Variants of a minibinder against a Uma2 family endonuclease

The target was a Uma2 family endonuclease from Bacillota.

Target sequence: MTLAKDYDYMTYDEFLDYQSSTNQKTEYSNGDIFYMSPTHPNHNKVQNELYFQLRSILNNCNKCDVYTSDVAVKFQSVEESYQFEPDVMITCDNKFDGSIYKGIPTLIIEVLSSATKDRDKGIKLNIYEKFGVKEYWVVDINLKEITIYSDNINGKYRCIRTYTEDMHIEWNKDNIKVKDIFIHNI

Starting binder sequence: GTLTKEELREILDKSMKEYIEKNGLTVKEVLEDPDKLNNFVHEVRRYFKNNPEYGDEDWKLFVEIMKEVLKESKEDPGKLKEFEEEVKNAN

Backbone model:
């Protein structure tokens, strides 16, 4: 029977029930569940270095915080609902409902893996853009490049720039050397 | 699309009536809880998918109407009361 395939929508509440019944890490994408895979050590090292650099830049900031894995963000409209766990997220307001952030992130970073790259460059980019995420960084470990989508105006990123190892990213009046992000990889 | 704005509004009122009666809710409770509202909207979308005469443009207009009703109801208690009465009286 194919009817269920055409409109088999799991509600957010059903997703929460499913999530509580399993030890698998999952994300919610408008009626569908996506499973998160364990990552390569280099993915973890790049994610942690990004956290360290950004946390250091924000050292004296009392409005913004930096998060890594296991902190979720929820995007919601009348007809769409999403819940993701970004590799790195910066929030600059206090819009948590329990452990789930329900505001508009200042920055989301996804570090690509073979399992996730199509989603990170496709549907996740579209969703973050649509819901107003200020900046979205896509980090390619193999190429040692960071592509930054920025200047989000009315749900469209107006600036897209790729940074290579010999470049610096200026963020919050400070600089991140791209090569430093990858310096601990094995 | 094949449906007028008035026909889509009738679908909204009837569907909301059925939804609140089935789930033991009020219109206000559905509109104030984004998850309940999203659940309602997707039940209506299932109805649209099961009617081959309705197109994607009919669905887009329905969503626009729902957003207008939500905005008006949040901004004006009188508009919420009007919507509640329209739902109560829906056939």

Nothing here was measured: every structure and outcome is a prediction.

The first candidate combined P34Q, H42Y and K67F. In the starting template, P34 lay against target Q76, H42 hydrogen-bonded to target Y7, Y9 and the E79 backbone, and K67 touched target V78 and E79. The mutations diminished predicted binding. No reliable pose emerged, and their effects could not be separated.

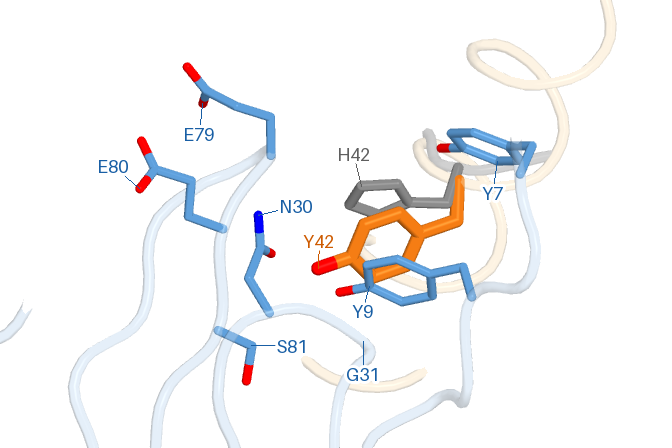
H42Y overlaid on the template pose near target Y7, Y9 and E79, with the old side chain gray, the new one orange and target residues blue. Here and below, any dashes link polar atoms that lie close in one sampled model; only those that persist from model to model count as bonds in the text.

K67H alone replaced the helix 4 lysine that rested on target V78 and formed a salt bridge with target E79. With it in place, modelled engagement was worse than the template's. The pose was uncertain, but a shorter, mostly neutral histidine would probably lose the salt bridge.

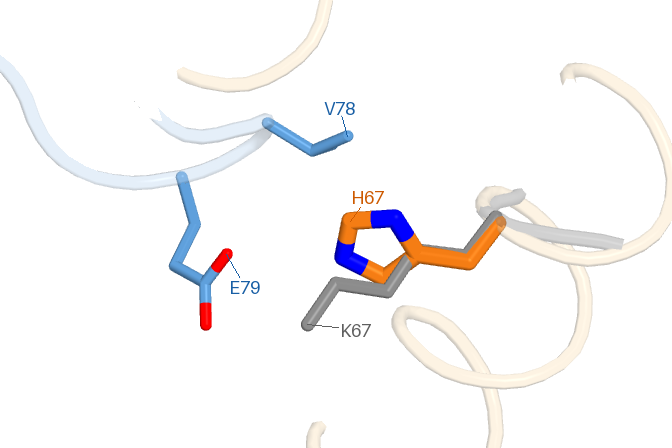
K67H overlaid on the template pose near target V78 and E79.

R46W and N50T came together in helix 3, where R46 leaned on target Y7 and N50 had no lasting contact. The predicted outcome was a large loss against the template. The binder could not be placed reliably. Swapping a flexible cation for a bulky ring may have been costly, though neither mutation was tested alone.

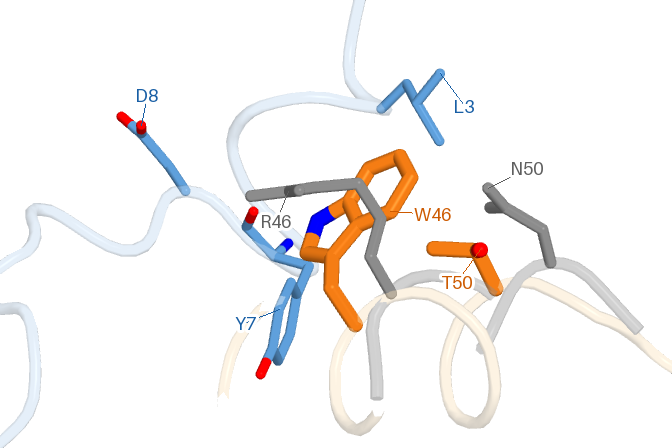
R46W and N50T overlaid on the template pose near target L3, Y7 and D8.

L37I altered a helix 3 leucine that grazed target V78. The model returned essentially unaltered binding, so the template stayed. Isoleucine settled against that valine, apparently too similar to leucine to matter.

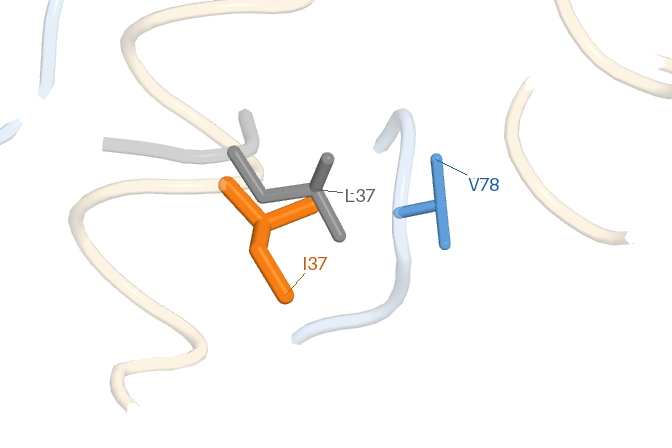
L37I beside target V78.

D35P removed a helix 3 aspartate that paired with target K74 while lying near the like-charged target D13. Predicted binding deteriorated. No dependable pose was found; proline cannot form the salt bridge and may also have distorted the helix.

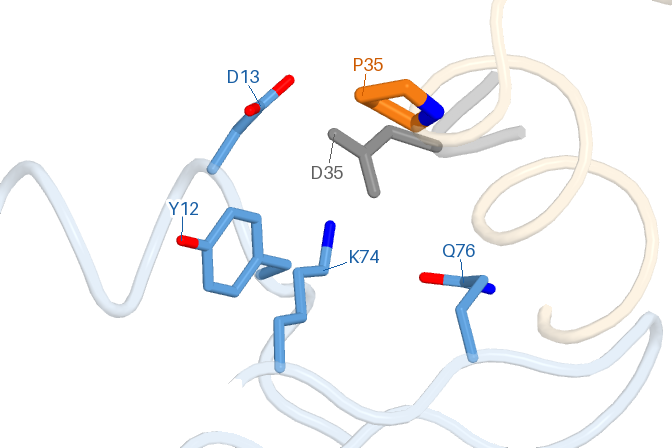
D35P overlaid on the template pose near target D13, K74 and Q76.

The next candidate, D35E, lengthened that same partner of target K74. Computed binding was enhanced, and this became the template. Glutamate bridged to both target K74 and K102, suggesting that its reach helped here. Elsewhere, binder L37, N38 and N39 gained contacts with target V78, S81 and the D13 backbone, respectively, while binder H42 lost its bond to the target E79 backbone.

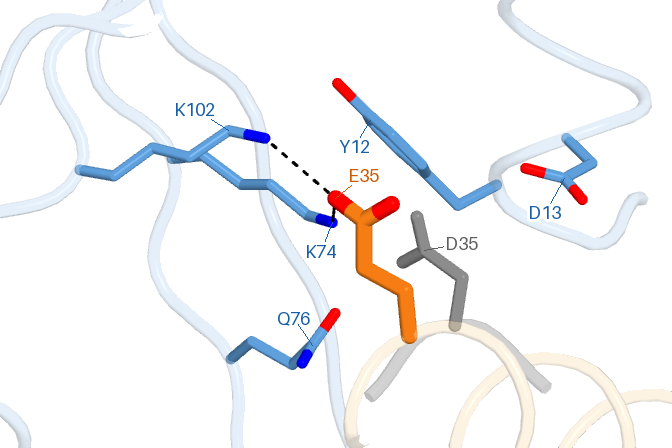
D35E with target D13, K74 and K102.

H42Q changed a helix 3 histidine that now hydrogen-bonded to target Y9, N30 and S81 and lay against target T11. The candidate was predicted to engage the target better than the template, and replaced it. Glutamine bonded to target Y9, Y28 and the Y12 backbone, so its flexible amide may have suited this polar patch better than a ring. The gain came although binder E35 lost target K74, and binder N38 and N39 lost their recent bonds.

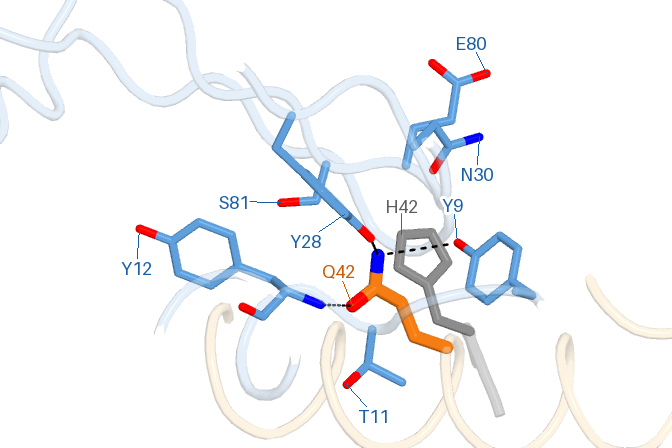
H42Q among target Y9, T11, Y12 and Y28.

M66L exchanged a helix 4 methionine that only brushed target V78. Against the template, the computed result was a wash, and the mutation was set aside. Leucine made equally marginal contact.

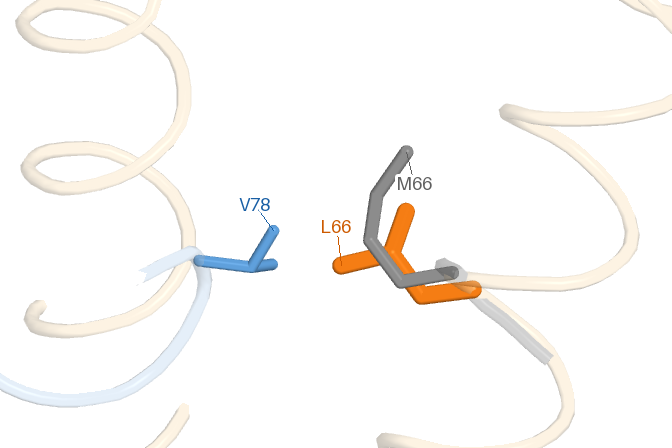
M66L near target V78.

E35D and V41A were tried jointly in helix 3. E35 had paired with target K102 near the like-charged target D97, and V41 had rested on target E79. The model indicated improved binding, and both were carried forward. D35 hydrogen-bonded to target Q76, while A41 still touched target E79. Binder W59 now met that glutamate too, and binder Q42 and R46 gained bonds to target N30 and the Y9 backbone, respectively. Since aspartate had earlier trailed glutamate, the smaller alanine may have allowed a closer fit, but it was never tested alone.

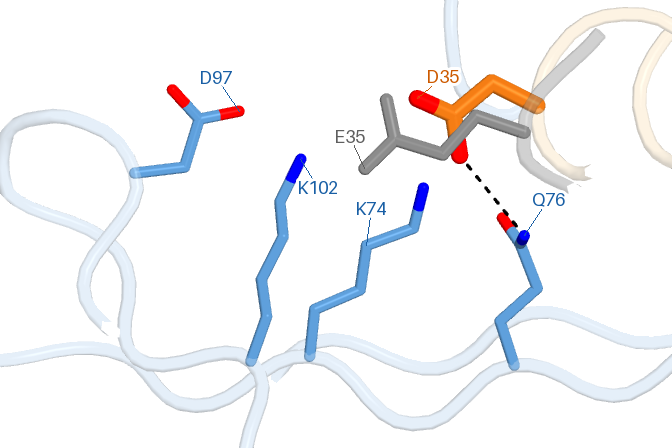
E35D with target K74, Q76, D97 and K102.

Another candidate carried N38T, E53Q and K81R. N38, in helix 3, touched target Q76 and hydrogen-bonded to target S81 and the backbone of S77, V78 and E80; binder E53 and K81 had no stable contacts. Predicted binding remained comparable, leaving the template unchanged. Threonine kept the bonds to target S77 and V78, added one to Q76 and lost those to E80 and S81. These shifts and others nearby plausibly cancelled out.

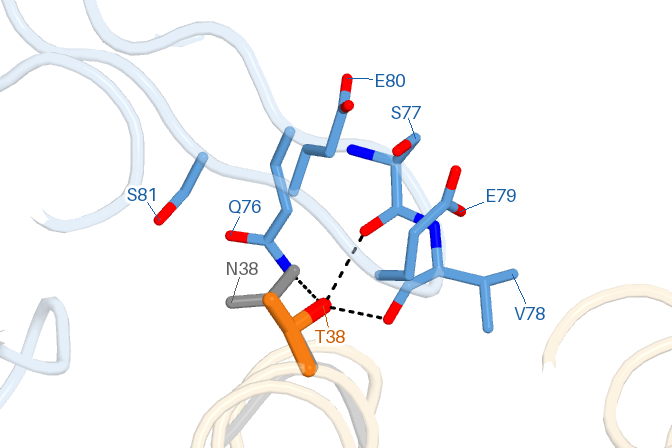
N38T beside target Q76 through S81.

P34Y, D35L and N50D were examined together in helix 3. The P34 backbone and D35 both hydrogen-bonded to target Q76, while N50 had no regular partner. Modelled binding was greatly diminished. With no trustworthy pose, disruption around target Q76 by the larger, less polar pair was only a possible cause.

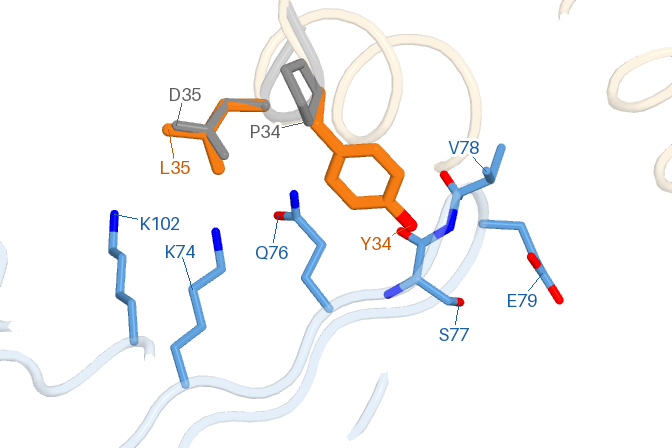
P34Y and D35L overlaid on the template pose near target K74, Q76 and K102.

L8A trimmed a helix 1 leucine with no persistent target contact. With it in place, the target was predicted to be engaged about as well as by the template, which was retained. Alanine likewise stayed out of the interface.

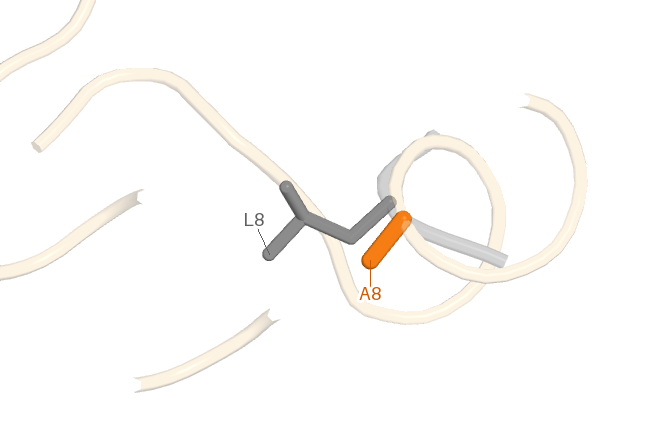
L8A, with no target residue close enough to draw.

K5R, R46K and M66L followed. K5, in helix 1, had no stable contact; R46 lay on target Y9, bonded to its backbone and paired with target E14; M66 skimmed target V78 and E79. The predicted outcome was a gain, and all three entered the template. K46 kept the packing and salt bridge without the backbone bond, L66 nestled against target V78, and binder E43 came near the like-charged target E14. Closer packing may have helped, but M66L alone had been neutral in an earlier template, so the cause remained unclear.

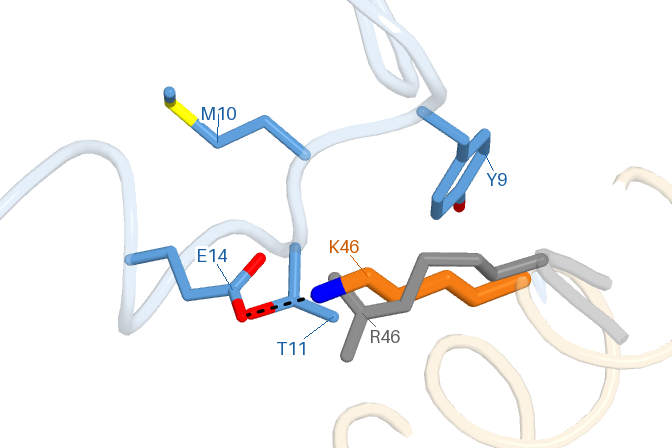
R46K with target Y9 and E14.

L37W enlarged the helix 3 leucine resting on target V78. The model reported severely impaired binding. Tryptophan still touched that valine, so the contacts did not explain the drop. Crowding was plausible, given that leucine-sized isoleucine had been tolerated.

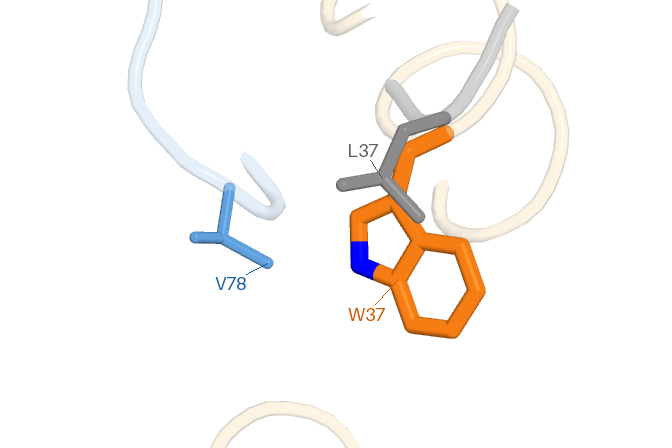
L37W beside target V78.

W59K replaced the helix 4 tryptophan lying against target E79. Predicted binding deteriorated sharply, and no credible pose remained. Although lysine could in principle pair with glutamate, the broad ring probably mattered more, either as a contact surface or as support for the binder's fold.

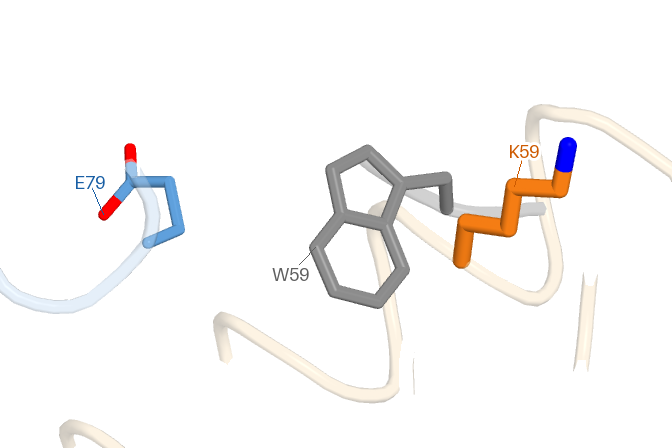
W59K overlaid on the template pose near target E79.

The best design overall carried K5R, V41A, H42Q, R46K and M66L, with position 35 back at aspartate. It was predicted to bind far better than the start, through a confidently modelled interface.

Final binder sequence: GTLTREELREILDKSMKEYIEKNGLTVKEVLEDPDKLNNFAQEVRKYFKNNPEYGDEDWKLFVEILKEVLKESKEDPGKLKEFEEEVKNAN

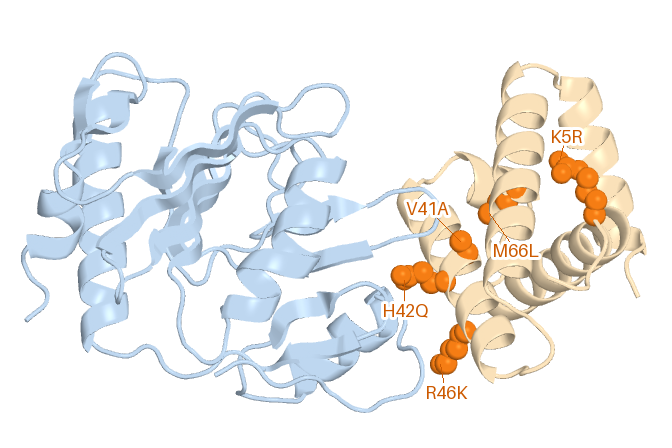
The final complex, with the target pale blue, the binder pale orange and side chains that differ from the start as orange spheres.

The predictions favored a binder whose helices 3 and 4 held two patches of the target. Against target Y9 to E14, Y28 and N30, they favored glutamine at binder position 42 for hydrogen bonding and a flexible cation at 46. Against target Q76 to S81, they favored an acidic residue at binder position 35 next to P34, a small polar residue at 38, medium aliphatic side chains at 37 and 66, tryptophan at 59, lysine at 67 and possibly alanine at 41. They disfavored proline at 35, tryptophan at 37, lysine at 59 and histidine at 67. Large aromatics at 34, 42 and 46 also looked risky, though each was tried only alongside other mutations.